# Mutating a minibinder against an ArsR family regulator

The target is a bacterial ArsR family transcriptional regulator.

Target sequence: MPYTKLRAQTDRVARILKAVANARRLSILCELANGEQSVTELQEAIGISQSALSQHLARLRRDKLVVTRRDAQNIYYSIEANYLPDLLDSLDQLIAEGSGSGEMRNTA

Starting binder: MSKRLSRREKIEIFARYNARIKLENDLSDLSAEESWEATRDLYEYQYEETATEEDRRLFERYLRAALAELKRRRA

The predicted pose of the binder on its target:
Amino acid sequence: MPYTKLRAQTDRVARILKAVANARRLSILCELANGEQSVTELQEAIGISQSALSQHLARLRRDKLVVTRRDAQNIYYSIEANYLPDLLDSLDQLIAEGSGSGEMRNTA
Amino acid sequence: MSKRLSRREKIEIFARYNARIKLENDLSDLSAEESWEATRDLYEYQYEETATEEDRRLFERYLRAALAELKRRRA
Repeated sequence: MPYTKLRAQTDRVARILKAVANARRLSILCELANGEQSVTELQEAIGISQSALSQHLARLRRDKLVVTRRDAQNIYYSIEANYLPDLLDSLDQLIAEGSGSGEMRNTA
Repeated sequence: MSKRLSRREKIEIFARYNARIKLENDLSDLSAEESWEATRDLYEYQYEETATEEDRRLFERYLRAALAELKRRRA
């Protein structure tokens, strides 16, 4: 039977997909795919208010997609879920234009 | 001299601000409790307060009410 693991955990997977299904949260995850970043670095990269960023990060923490590390008065975020880089790569490939590769014009 | 805000007024203003943020950022699926936890430190810094359990309950109540009001205006 195809997708046996997925079929066993549809509620969990749906929650994860909902956490990722937001342009700002996707941008945050893409930034973190390059490595750990401070909240200040994320705010500068994403360009949203402190309150919006804090709440997006809380939304990502809820489903264990990101984790914090404290260093004196700084808070750093990094990707926690080890499947997340592969998911982001798959989404990147899926955006291929037309025939199942949204980035066909960039495949050389 | 600027108007001094009561503690209740500080929480209401902060909750209304965050209701707008949640709507503008598609964050309505974050619960009011999660929103408070995510923003409590910002509240304490901005208003120079130490948040209490009553502040949390007021924030959550005001936030839910403000979100409902804003959604009705957009409909």

Every structure and outcome here is a computed prediction, not a measurement.

## Helices 1 and 2 and the loop between them

Round 1 makes N25Y, D26E and L42E in the starting binder, the initial baseline. N25 in helix 1 has a backbone hydrogen bond with target N22, loop residue D26 grazes target N22 and R25, and L42 in helix 2 rests against target Q50 and S51. I'd call the set a loser for predicted binding, so the baseline stays. Y25 lies against target R24, I48 and A52, E26 has no lasting contact, and E42 adds hydrogen bonding to target S51. These gains may not repay the lost bond to target N22 or the cost of partly burying a charge.

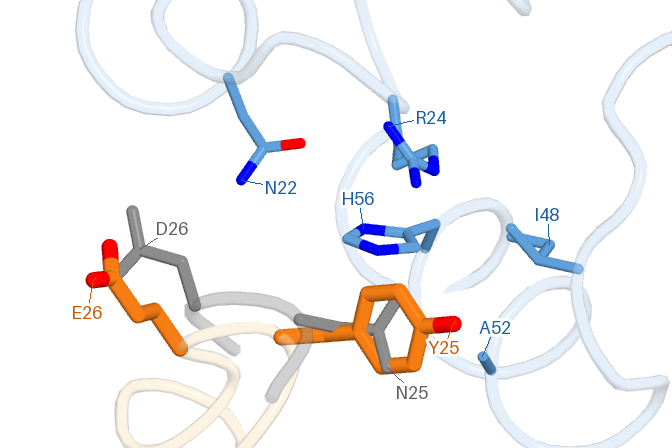
N25Y and D26E near target N22, R24, I48, A52 and H56, with old side chains gray, new ones orange and target residues blue. Each close-up shows one of several predicted models, with close polar atoms joined by dashes; the text goes by what most predictions agree on, which may be fewer bonds.

Round 2 evaluates Y17Q and A38L. Y17 in helix 1 leans on target S51, and A38 in helix 2 on target Q55. This binder is predicted to bind far more weakly than the baseline. It cannot be placed reliably, so any reason is a guess: leucine may crowd a space that fits alanine, or glutamine may be a poor substitute for the aromatic ring.

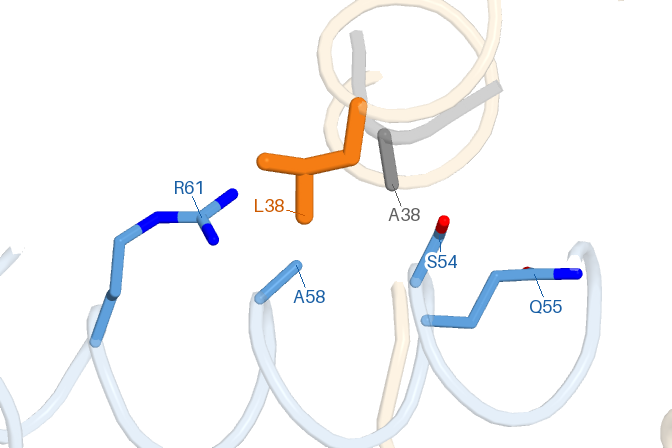
A38L laid onto the baseline pose, near target S54, Q55, A58 and R61.

Round 3 combines Y17T, I21D and L30E. Y17 and I21 cover target S51 and A52, while L30 in the loop meets target Q55 and R59. If these mutations are made, predicted binding is far poorer. No dependable pose emerges. Turning hydrophobic contacts into carboxylates, which are costly to remove from water, is a plausible cause.

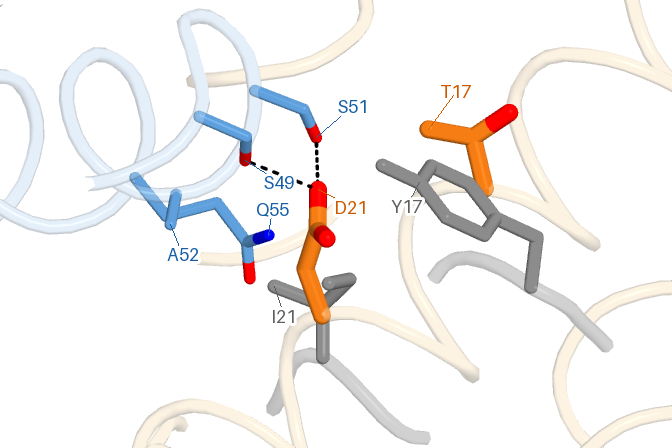
I21D and Y17T beside target S49, S51, A52 and Q55.

Round 4 tries N25A and D26N, changing the residue bonded to target N22 and its lightly touching neighbor. Think of the pair as a large downgrade to modelled binding. The binder's position becomes uncertain, leaving no contacts to explain the drop. Since these residues sit where helix 1 becomes loop, they may help shape the turn.

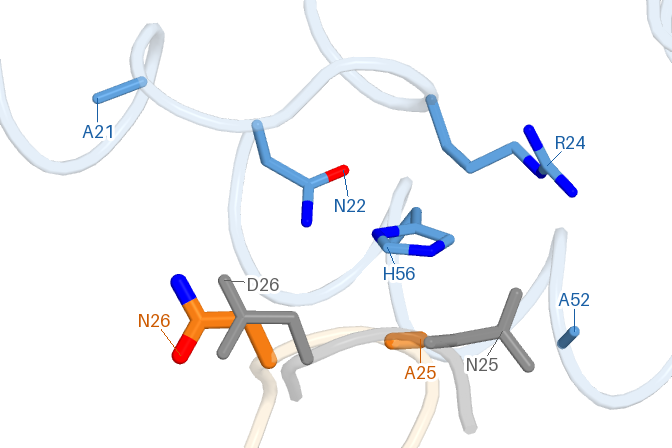
N25A and D26N beside target A21, N22, R24, A52 and H56.

Round 5 pairs I21D with E34Q. I21 sits against target A52, and E34 in helix 2 forms a salt bridge with target R62. Modelled in complex with the target, the variant is seemingly a weaker binder. D21 still meets target A52 and hydrogen bonds to target S49, but Q34 only brushes target R62, and binder N18 loses its bond to target S51. A neutral amide cannot replace the charge pairing, which probably contributes to the loss.

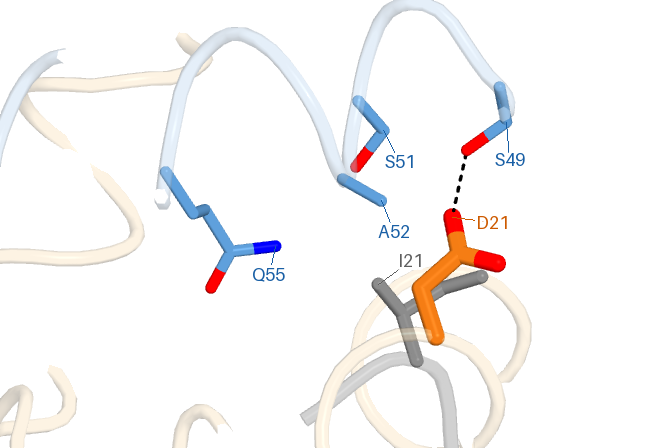
I21D among target S49, S51, A52 and Q55.

## The loop leucines and nearby helix positions

Round 6 introduces L27M and T39G. L27 in the loop nestles against target Q55 and H56, and T39 in helix 2 touches target Q55. Predicted binding strength seems far lower than for the baseline. There is no trustworthy pose to inspect. Glycine may loosen helix 2, and flexible methionine may anchor the loop less well than leucine.

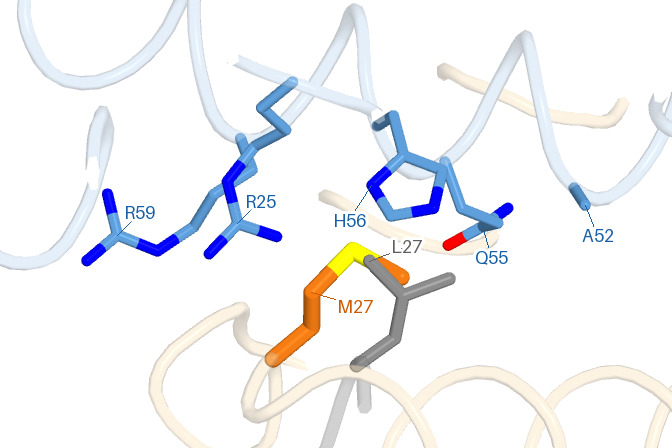
L27M near target R25, A52, Q55, H56 and R59.

Round 7 makes L30N and L42E, replacing the leucine on target Q55 and R59 and the one on target Q50 and S51. I'd call this pair a loser for computed binding. N30 hydrogen bonds to the backbone of target Q55 but gives up the leucine's packing, and E42 again bonds to target S51. As in round 1, new hydrogen bonds seem a poor trade for hydrophobic surface, though L42E is not isolated in either round.

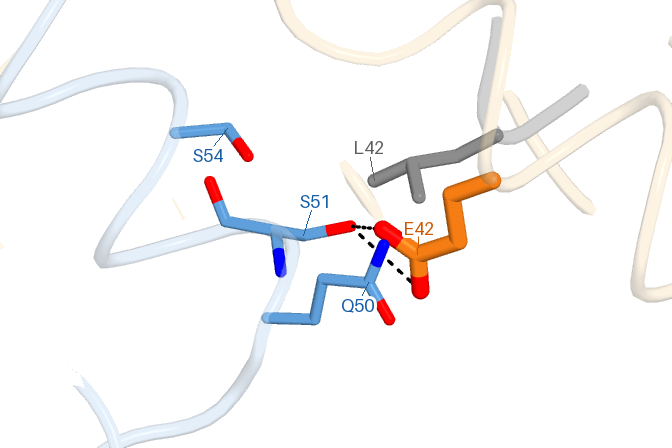
L42E beside target Q50, S51 and S54.

Round 8 evaluates D29S and L30Y. Loop residue D29 has a salt bridge to target R59 and a backbone hydrogen bond with target R62, while L30 lies on target Q55 and R59. This binder is expected to bind much more weakly than the baseline. Its placement is unresolved. Serine cannot balance an arginine's charge, and tyrosine may be too bulky for the leucine's space.

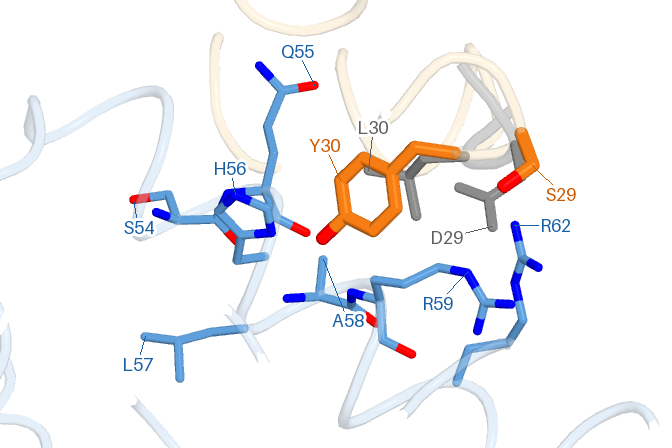
L30Y and D29S laid onto the baseline pose, near target Q55, A58, R59 and R62.

## The helix faces around target S51 and Q55

Round 9 brings together Y17F, K22I and E34N. Y17 contacts target S51, K22 in helix 1 skims target Q55, and E34 pairs with target R62. With these mutations, binding is predicted to be far poorer. The complex is too uncertain to read. Removal of the E34 charge is shared with round 5 and is one suspect, but the missing tyrosine hydroxyl or lysine could also matter.

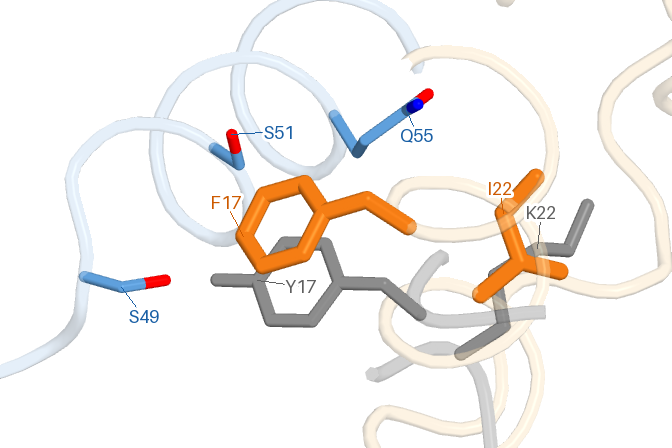
Y17F and K22I near target S49, S51 and Q55.

Round 10 tries I21V and L42I, still on the starting design. I21 touches target A52, and L42 touches target Q50 and S51. Think of the pair as an upgrade to predicted binding; both mutations enter the baseline. V21 now meets target S51 as well as A52, I42 keeps only target Q50, and binder T39 gains contact with target S51. Reshaping these side chains while keeping them hydrophobic may let the helices settle more snugly.

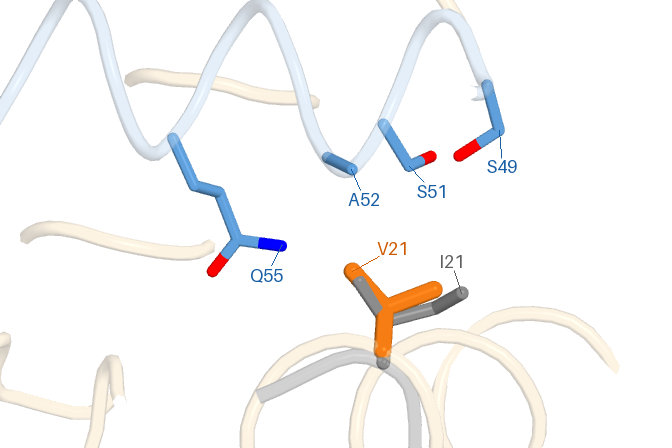
I21V among target S49, S51, A52 and Q55.

Round 11 applies F14L, D29T and L30F to the new baseline. F14 in helix 1 just reaches target S51, D29 engages target R59 and R62, and L30 rests on target Q55 and R59. The modelled variant is seemingly a far weaker binder. It finds no convincing pose. The parallel with round 8 suggests that losing the acid at 29, placing a ring at 30, or both, upsets the loop.

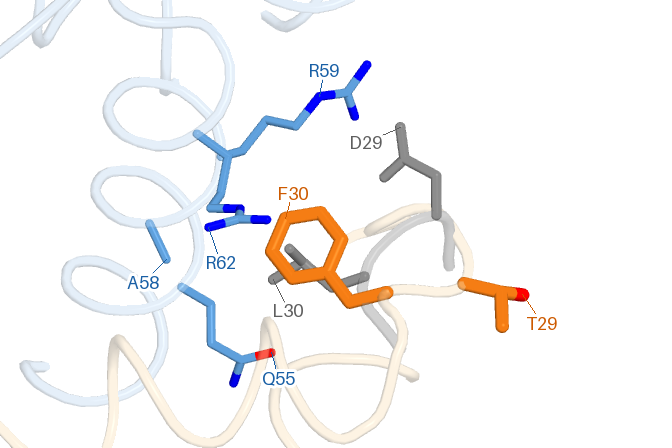
L30F and D29T beside target Q55, A58, R59 and R62.

Round 12 makes R16E, Y17T and I42N. R16 in helix 1 has no stable target contact, Y17 in this baseline hydrogen bonds to target S49 and leans on target S51, and I42 meets target Q50. Computed binding strength seems much lower than for the baseline. Neither E16 nor T17 holds the target, and N42 only grazes it. Binder N18 and T39 also let go of target S51, suggesting that this whole end of the interface loosens.

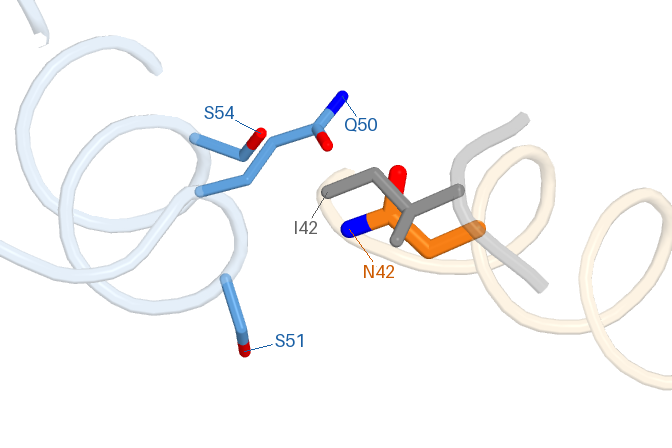
I42N beside target Q50, S51 and S54.

Round 13 combines N18Q, S35V and E48G. N18 in helix 1 hydrogen bonds to target S51 and Q55, S35 in helix 2 bonds to target Q55, and E48 sits in a loop without lasting target contact. I'd call the set a winner for predicted binding, and all three join the baseline. Q18 keeps its partners and adds a backbone hydrogen bond with target Q55, against which V35 now packs. Binder I42 regains target S51, while the Y17 bond to target S49 and some packing by A38 and T39 fade. Glutamine's longer reach and valine's nonpolar surface may both help, and a role for G48 cannot be excluded.

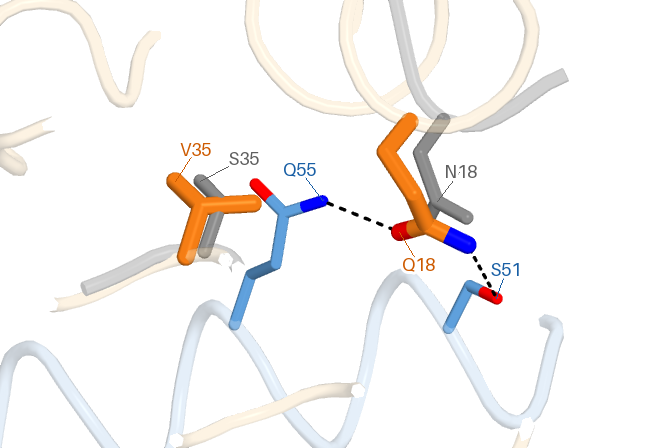
N18Q and S35V around target S51 and Q55.

## The loop and its flanks near target H56 and R59

Round 14 evaluates Y17G, L27M and D29T. Y17 now only brushes target S49 and S51, L27 lies across target Q55, H56 and R59, and D29 forms salt bridges with target R59 and R62. This binder is predicted to bind far more weakly than the baseline. G17 has no lasting contact, M27 loses target R59, and T29 hydrogen bonds to the arginines without pairing their charge. Weaker loop anchoring is a likely reason, and glycine may also destabilize helix 1.

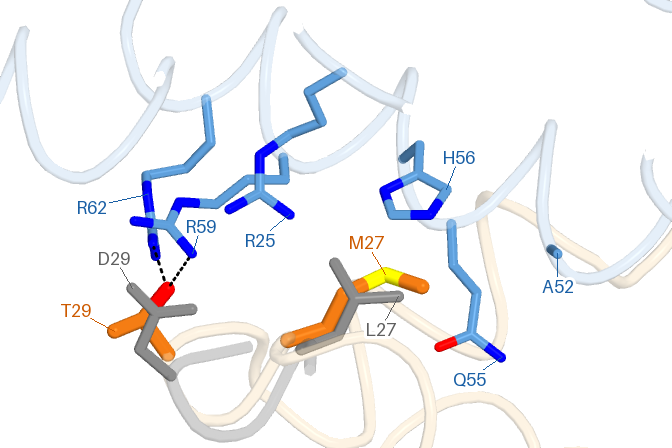
L27M and D29T near target Q55, H56, R59 and R62.

Round 15 introduces N25H, L27R and A38L. N25 now touches and hydrogen bonds to target H56, L27 covers target Q55, H56 and R59, and A38 lightly meets target S54, Q55 and A58. If these changes are made, binding is expected to be much poorer. No reliable arrangement results. Arginine at 27 may be repelled by target R59, and A38L could cause crowding, as suspected in round 2.

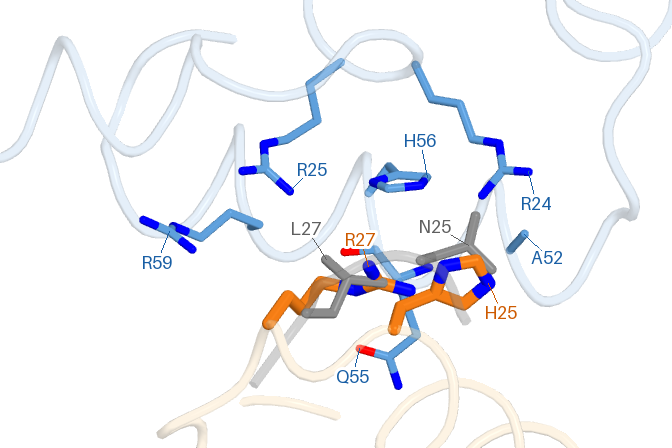
N25H and L27R near target R24, R25, Q55, H56 and R59.

## Outlying positions and the helix contacts

Round 16 tries S2Y near the N terminus, I13L in helix 1 and Y47F in helix 2. None of the old residues keeps contact with the target. Think of the set as neutral for predicted binding; the baseline is unchanged. The new side chains also stay off the interface, which probably explains the tolerance.

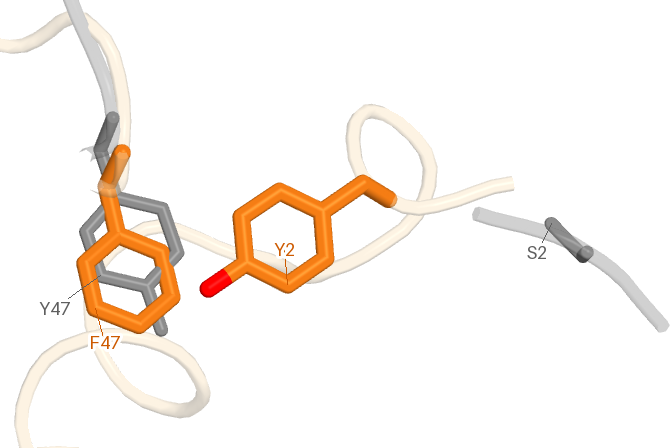
S2Y and Y47F, with the old binder laid onto the new pose and no target residue close enough to draw.

Round 17 makes Q18R, K22L and I42P. Q18 hydrogen bonds to target S51 and Q55, K22 grazes target Q55, and I42 rests on target Q50 and S51. In the modelled complex, this variant is seemingly a much weaker binder. Its contacts cannot be assigned with confidence. Proline may distort helix 2, and arginine lacks the amide that lets glutamine both donate and accept hydrogen bonds.

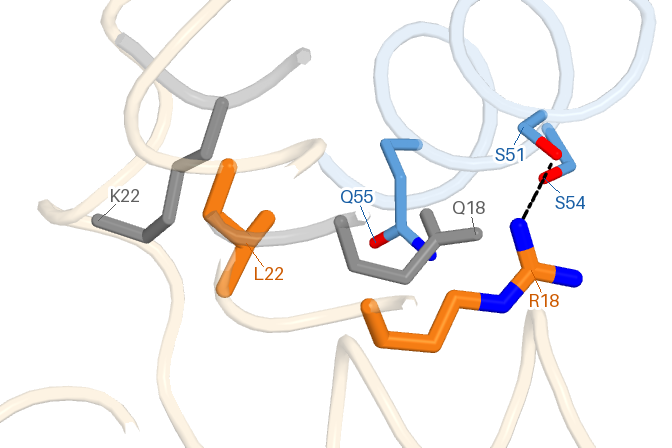
Q18R and K22L near target S51, S54 and Q55.

Round 18 pairs M1S at the N terminus with R74A in helix 3, where neither old residue has a persistent target contact. Predicted binding strength seems level with the baseline, so neither mutation is kept. S1 and A74 likewise leave the target alone, consistent with the chain ends contributing little.

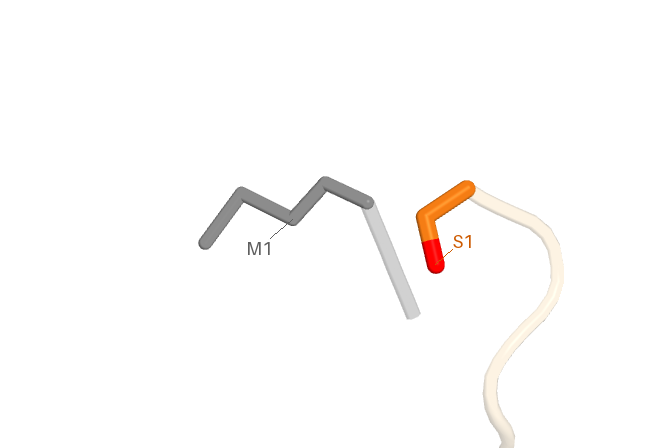
M1S, with no target residue close enough to draw.

## The interface as a whole

The best design carries I21V and L42I from round 10 and N18Q, S35V and E48G from round 13. It is predicted to bind far better than the starting design, with a confidently modelled interface.

Final binder: MSKRLSRREKIEIFARYQARVKLENDLSDLSAEEVWEATRDIYEYQYGETATEEDRRLFERYLRAALAELKRRRA

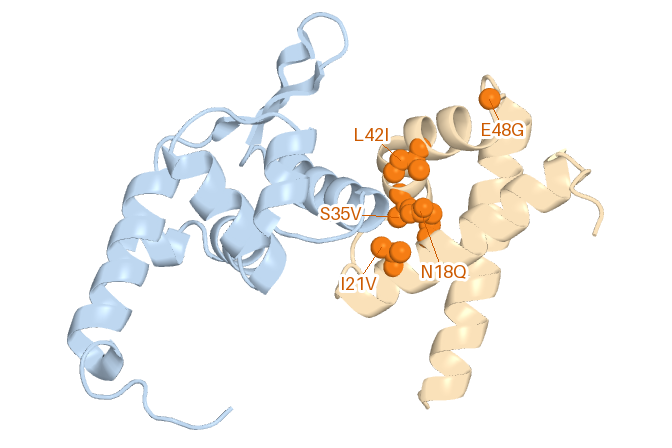
The final complex, with the target pale blue, the binder pale orange and side chains that differ from the start as orange spheres.

The predictions favor a binder that surrounds target Q55 with an amide at position 18 and aliphatic side chains at L27, L30 and V35. They also favor compact, branched hydrophobic residues over target Q50, S51 and A52, supplied by V21 and I42. Binder N25 provides a small polar partner for target H56, and the acids D29 and E34 complement the positive patch at target R59 and R62.

Because the mutations come in groups, single-position lessons remain inferences. Still, the predictions disfavor neutralizing those acids, replacing N25, or making the hydrophobic contacts polar or charged, even when new hydrogen bonds form. They also argue against aromatic rings at 30, leucine at 38, and glycine or proline within the contacting helices. Y17 is best retained despite its light final contact, since every variant that replaces it is predicted to bind far more weakly.